# Editing a minibinder against a hemerythrin-like protein

The target was a putative hemerythrin-like metal-binding protein from Terasakiella, possibly a single domain of it. The site lay across its helices, where aromatic and aliphatic side chains sat among charged and polar ones. The binder was a 66-residue miniprotein with three helices.

Target sequence: MIKFDDSFMLECEEIDKDHAWLNQLAEDISAAIDEDRAEDCAELARRFVSLCKKHFGAEESLLKRAGYPDAQHHHEHHQSLYGKMETIVKLGEAAATNELARKSLKKEVFYLLMDDIINEDLSFKEFVHKMSKAQAKA

Starting binder: NSLERMLEAAASVFRAKVRERTSRMSGERAERFARRHERYLEYFERAVKKNGPSALRFFQQFIDVL

Co-folded model of the target and the binder:
Amino acid sequence: MIKFDDSFMLECEEIDKDHAWLNQLAEDISAAIDEDRAEDCAELARRFVSLCKKHFGAEESLLKRAGYPDAQHHHEHHQSLYGKMETIVKLGEAAATNELARKSLKKEVFYLLMDDIINEDLSFKEFVHKMSKAQAKA
Amino acid sequence: NSLERMLEAAASVFRAKVRERTSRMSGERAERFARRHERYLEYFERAVKKNGPSALRFFQQFIDVL
Repeated sequence: MIKFDDSFMLECEEIDKDHAWLNQLAEDISAAIDEDRAEDCAELARRFVSLCKKHFGAEESLLKRAGYPDAQHHHEHHQSLYGKMETIVKLGEAAATNELARKSLKKEVFYLLMDDIINEDLSFKEFVHKMSKAQAKA
Repeated sequence: NSLERMLEAAASVFRAKVRERTSRMSGERAERFARRHERYLEYFERAVKKNGPSALRFFQQFIDVL
């Protein structure tokens, strides 16, 4: 039985905090490109990918412990994103000298983040809502 | 209010870009692309209502790469 105690709620807050950090890194990449500091993109892209991997692991652990029935589907979705993360690192390395790499980097970062947010936020929030209602009835 | 007007303007630009992209696609690809991006738009509209200007800035960045 899932308990929505203080510890569980703190972990949910950490997941939201990760999303805020990922959003900030995506905006930092965009700003570096727009402000003619594309040499910063290699490090920023590596940091974005590193945080994505940490975030995916933390979320999968939380979903599994919460008994989320589609946790395996989330894992498989995250696995499908690793190729895109490798591309982001390579585009970050090329951004300083390649305009197409700069444009592709912005696109890949924002799309990866949207795919992650849409897949995870909607599914998990709906699950927690349904479980909270079921426990209230019991 | 000013945020709602800005969101409506951004959504209009977003939809126009999606229509332009789908005009170059087959019917099946166009439909999948449009459905995917309508889900993104629904998310952005909720996010702006919840988090205000910071979510709108993020939405506008996404429009830029669309």

Every structure and binding outcome here came from computational prediction, with nothing measured.

At the start, the binder's second and third helices lay across target Phe110, Tyr111 and Met114. The second also reached target Asp115, Ile117 and Ile118, and the third reached Asn23, Ser30, Lys106, Lys107 and Leu113. Each variant was built on the running best and compared with it.

## p.Val65Thr

With p.Val65Thr, the modelled interaction got weaker. Binder Val65, in the third helix, had rested against target Lys106 and Lys107. Threonine kept Lys107 and reached Phe110 but lost Lys106, while binder Leu66 settled against target Tyr111. The two side chains are similar in shape, so the cost probably came from putting a hydroxyl where a methyl had met nonpolar surface.

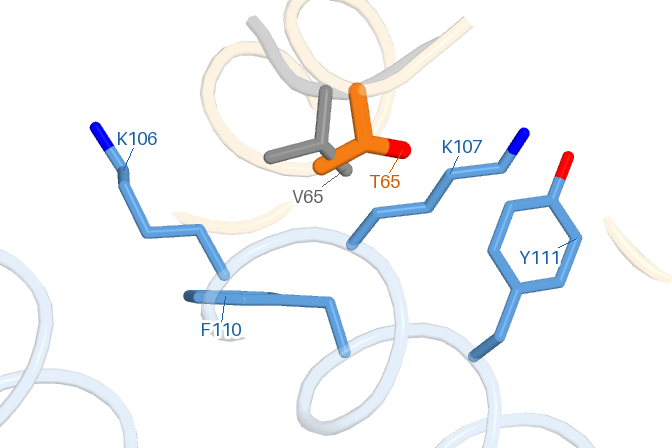
The p.Val65Thr edit, with the old side chain in gray, the new in orange, and target Lys106, Lys107, Phe110 and Tyr111 in blue. Each close-up shows one of several predicted models, with close polar atoms joined by dashes; the text counts only contacts that most of the models share.

## p.Phe58Ser and p.Phe62Tyr

Combining p.Phe58Ser and p.Phe62Tyr left the modelled interaction about as strong as before. In the third helix, Ser58 only grazed the target where phenylalanine had covered Asn23, Phe110 and Leu113. Tyr62 retained the old ring's contacts with target Phe110, Tyr111 and Met114.

Elsewhere, binder Arg39 gained a hydrogen bond to target Ser123 and a salt bridge to Glu126, while binder His37 lost its hydrogen bond to target Tyr111. Gains may have offset losses, but the edits could not be judged separately. The starting design remained the running best.

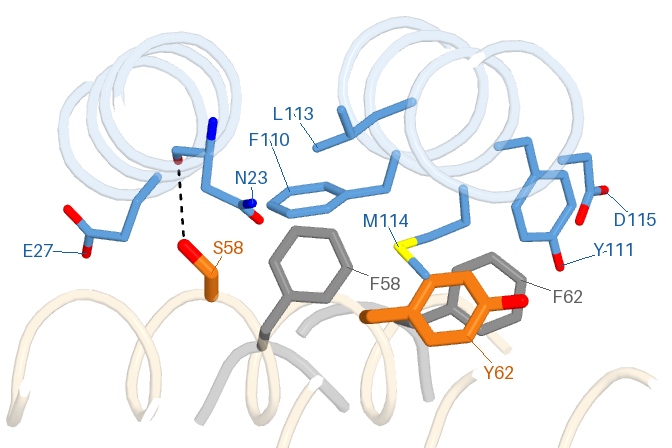
The p.Phe58Ser and p.Phe62Tyr edits beside target Asn23, Phe110, Tyr111, Leu113 and Met114.

## p.Phe62Leu

The edit p.Phe62Leu weakened the modelled interaction. Leucine still met target Tyr111 and Met114 but no longer reached Phe110, and a new contact between binder Val65 and target Tyr111 did not compensate. Since tyrosine had preserved the Phe110 contact, an aromatic ring seemed better suited to spanning this patch.

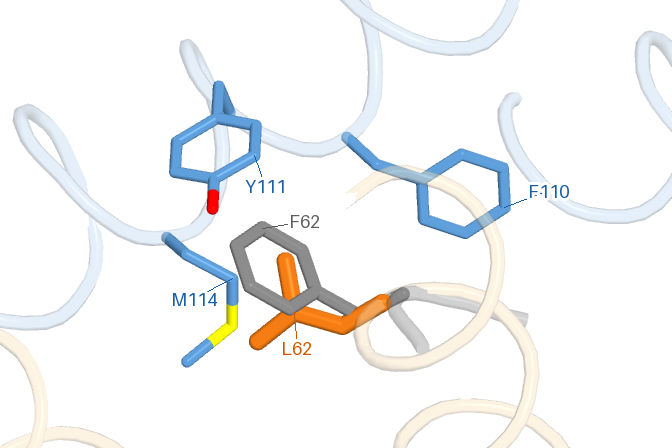
The p.Phe62Leu edit with target Phe110, Tyr111 and Met114.

## p.Tyr40Val

After p.Tyr40Val, the modelled interaction was far weaker, and the binder could not be placed reliably. Tyr40, in the second helix, had laid its ring against target Tyr111, Met114 and Ile118 and hydrogen-bonded to Asp115. Valine has neither that reach nor a hydroxyl, so it probably gave up both roles.

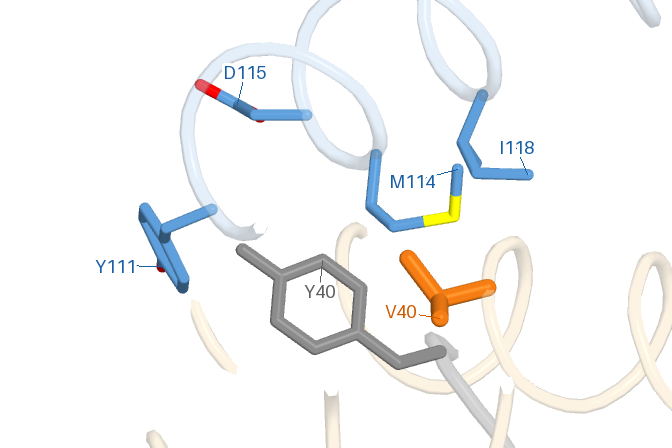
The p.Tyr40Val edit with target Tyr111, Met114, Asp115 and Ile118.

## p.Phe44Val and p.Leu66Phe

Together, p.Phe44Val and p.Leu66Phe made the modelled interaction much weaker, leaving no trustworthy binding arrangement. Binder Phe44, in the second helix, had contacted target Met114, and the terminal Leu66 had just brushed Tyr111. Valine may have been too short or the new ring too bulky, but neither edit was tested alone.

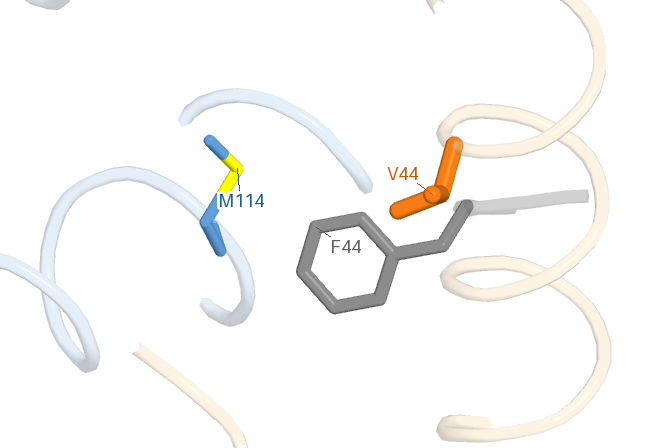
The p.Phe44Val edit beside target Met114.

## p.Arg21Lys and p.Phe62Pro

The modelled interaction weakened sharply with p.Arg21Lys and p.Phe62Pro, and the binder's placement became uncertain. Binder Arg21, in the first helix, had sat near the like-charged target Lys107, and lysine kept that charge. Proline was the likelier culprit, though it was not isolated: it removed the ring facing target Phe110, Tyr111 and Met114, and it tends to break helices.

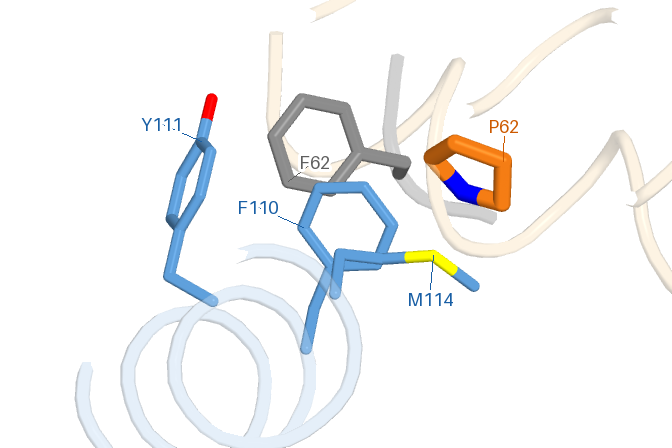
The p.Phe62Pro edit with target Phe110, Tyr111 and Met114.

## p.Phe58Tyr

Introducing p.Phe58Tyr gave a far weaker modelled interaction. Tyrosine kept target Asn23, Phe110 and Leu113 and added Ala26 and Met114, but binder Arg36 and His37 lost their packing against target Tyr111. Accommodating the hydroxyl may have shifted the binder, although the contacts did not readily explain so large a loss.

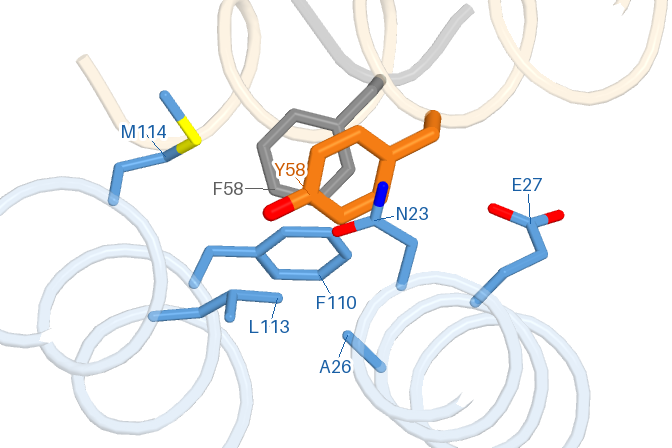
The p.Phe58Tyr edit with target Asn23, Ala26, Phe110, Leu113 and Met114.

## p.Phe58Ala

With p.Phe58Ala, the modelled interaction also became much weaker. Alanine lost target Leu113 and only skimmed Asn23, Glu27 and Phe110. Binder Tyr40 also lost its packing against target Tyr111 and Ile118, suggesting a wider disturbance. Small size could not be the whole explanation, because serine had been tolerated here alongside Tyr62, with new polar contacts elsewhere.

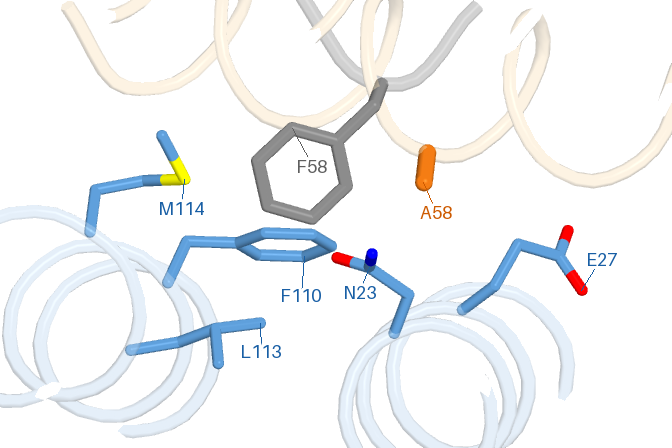
The p.Phe58Ala edit with target Asn23, Glu27, Phe110 and Leu113.

## p.Leu66Ile

The edit p.Leu66Ile strengthened the modelled interaction. Both side chains, at the binder's nonhelical tip, made only glancing contact with target Tyr111, so the contacts did not account for the gain. This variant became the running best.

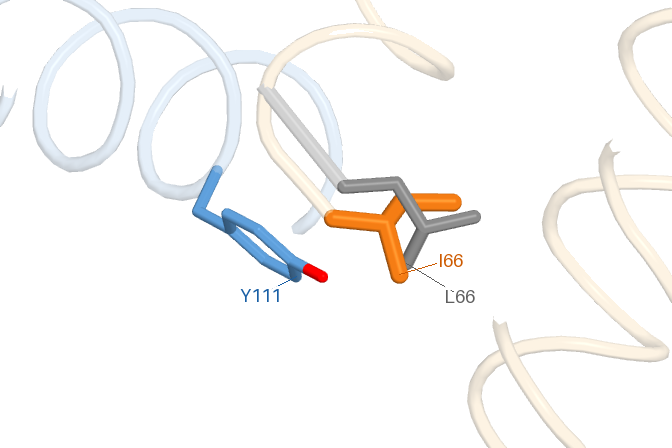
The p.Leu66Ile edit beside target Tyr111.

## p.Phe44Leu and p.Gln61Leu

Adding p.Phe44Leu and p.Gln61Leu made the modelled interaction stronger. Leu44 kept the contact with target Met114, so a ring was not required there. In the third helix, Gln61 had rested against target Phe110, whereas Leu61 also met Glu27 and Ser30. Binder Phe58 gained target Met114 as well.

Leucine plausibly suited the aromatic face of Phe110 better than an amide did, but the credit belonged to the pair. Both edits joined Ile66 in the running best.

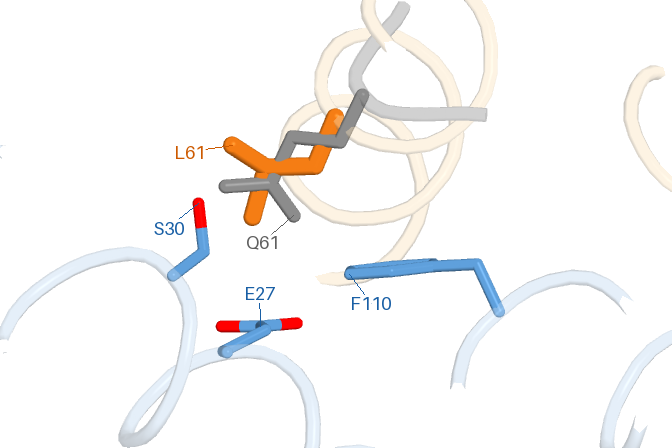
The p.Gln61Leu edit with target Glu27, Ser30 and Phe110.

## p.Leu61Phe

A weaker modelled interaction followed p.Leu61Phe. The ring met the same target residues as leucine: Glu27, Ser30 and Phe110. Salt bridges appeared from binder Arg57 to target Glu27 and from binder Asp64 to target Lys106, so the contacts offered no obvious reason for the decline. The larger, stiffer side chain may have fitted less well.

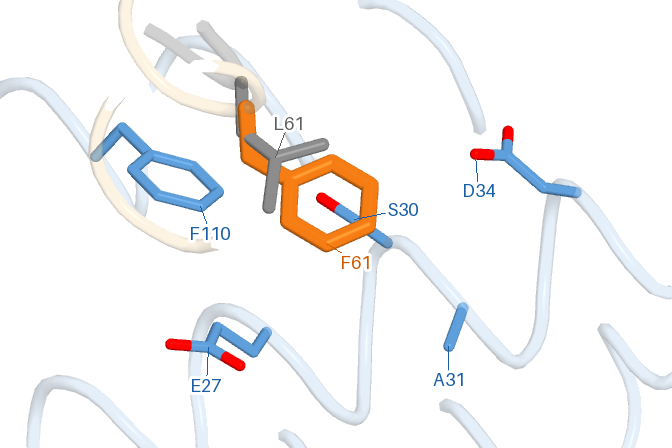
The p.Leu61Phe edit with target Glu27, Ser30 and Phe110.

## p.Ala34Val and p.Tyr43Val

The pair p.Ala34Val and p.Tyr43Val, both in the second helix, made little difference to the modelled interaction. Binder position 34 had no persistent target contact either way. Tyr43 had met target Ile117 and Ile118, while valine met Met114 and Ile118, apparently supplying enough nonpolar surface. The running best stayed as it was.

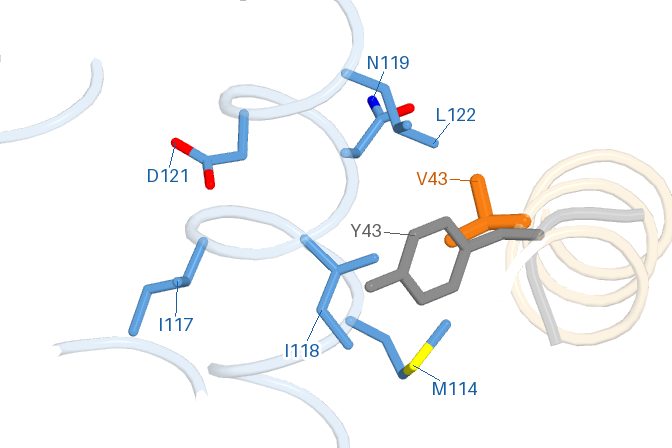
The p.Tyr43Val edit with target Met114, Ile117 and Ile118.

## p.Val65Asp

With p.Val65Asp, the modelled interaction became far weaker and no dependable complex emerged. In the running best, binder Val65 lay against target Lys106, Lys107, Phe110 and Tyr111. The lysines might have seemed to invite an acid, but valine probably used their hydrocarbon stems and the neighbouring rings. As with threonine, polarity appeared costly here.

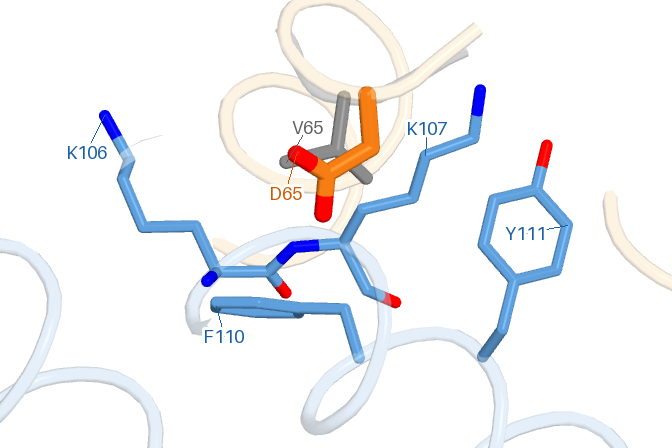
The p.Val65Asp variant laid onto the earlier design's pose, with target Lys106, Lys107, Phe110 and Tyr111.

## p.Arg32Ala and p.Tyr43Val

The modelled interaction held roughly steady with p.Arg32Ala and p.Tyr43Val. Binder position 32, in the second helix, made no lasting target contact before or after. Val43 again lost target Ile117 and kept Ile118, this time adding Asn119, which reinforced the impression that the ring was dispensable. Neither edit was kept.

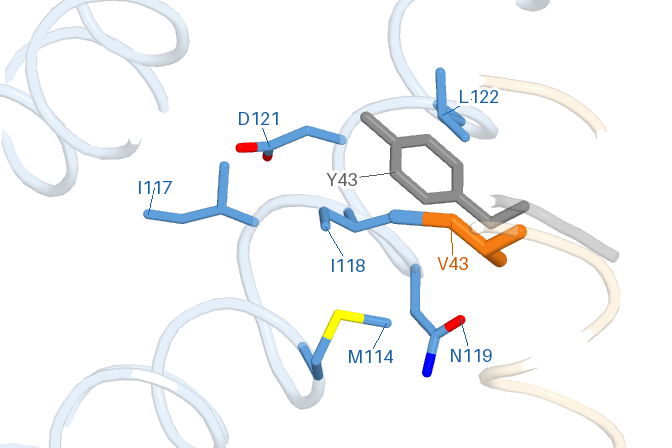
The p.Tyr43Val edit with target Ile117, Ile118 and Asn119.

## p.Glu31Arg and p.Asn51Asp

Making p.Glu31Arg and p.Asn51Asp changed the modelled interaction very little. Both altered charges on the binder's second helix, but neither position consistently touched the target, which probably explained the indifference. They were not carried forward.

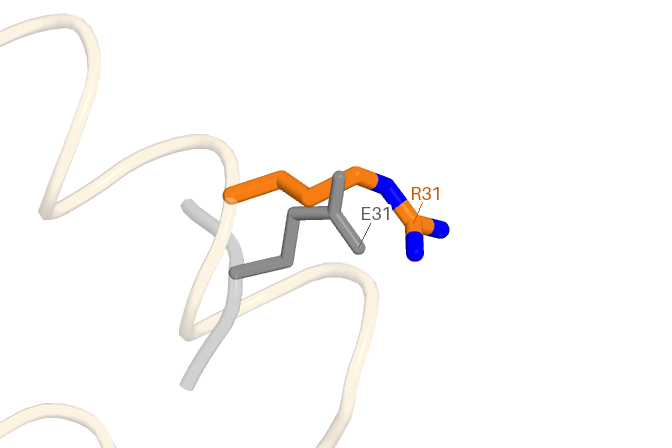
The p.Glu31Arg edit, with no target residue close enough to be drawn.

## p.Arg39Leu

After p.Arg39Leu, the modelled interaction was essentially unchanged. Binder Arg39, in the second helix, had only brushed target Ile118, and leucine made fuller contact with it. That nonpolar pairing was chemically reasonable but perhaps too peripheral to matter, and the running best kept its arginine.

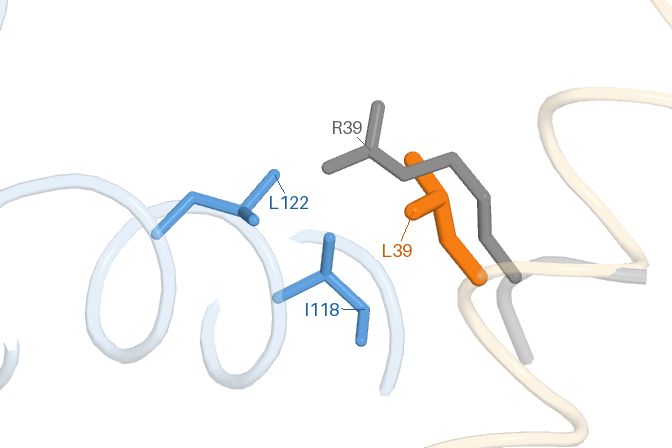
The p.Arg39Leu edit with target Ile118 and Leu122.

## The overall best design

The best design carried p.Phe44Leu, p.Gln61Leu and p.Leu66Ile. Its modelled interaction was much stronger than the starting design's, and its interface was predicted with confidence.

Final binder: NSLERMLEAAASVFRAKVRERTSRMSGERAERFARRHERYLEYLERAVKKNGPSALRFFQLFIDVI

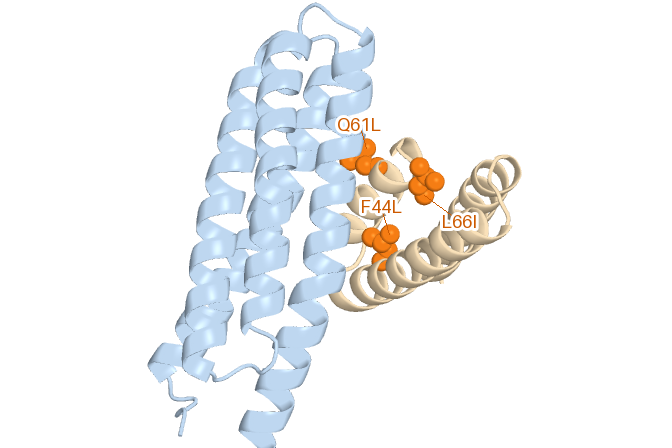
The whole final complex, with the target in pale blue, the binder in pale orange, and side chains that differ from the start as orange spheres.

## What this target wanted from a binder

The predictions favored nonpolar coverage of target Phe110, Tyr111 and Met114. On the binder, that meant tyrosine at 40, which also hydrogen-bonded to target Asp115, phenylalanine at 58, an aromatic ring at 62 and valine at 65. Leucines at 44 and 61 were favored as a pair, as was isoleucine at 66. Binder His37 kept a hydrogen bond to target Tyr111, and binder Arg36 a salt bridge to Asp115, though neither was edited. Positions 39 and 43 tolerated aliphatic replacements, and edits away from the interface had little effect.

The predictions argued against valine at 40, a lone change to alanine or tyrosine at 58, phenylalanine at 61, leucine or probably proline at 62, and polar or acidic side chains at 65, despite the nearby target lysines.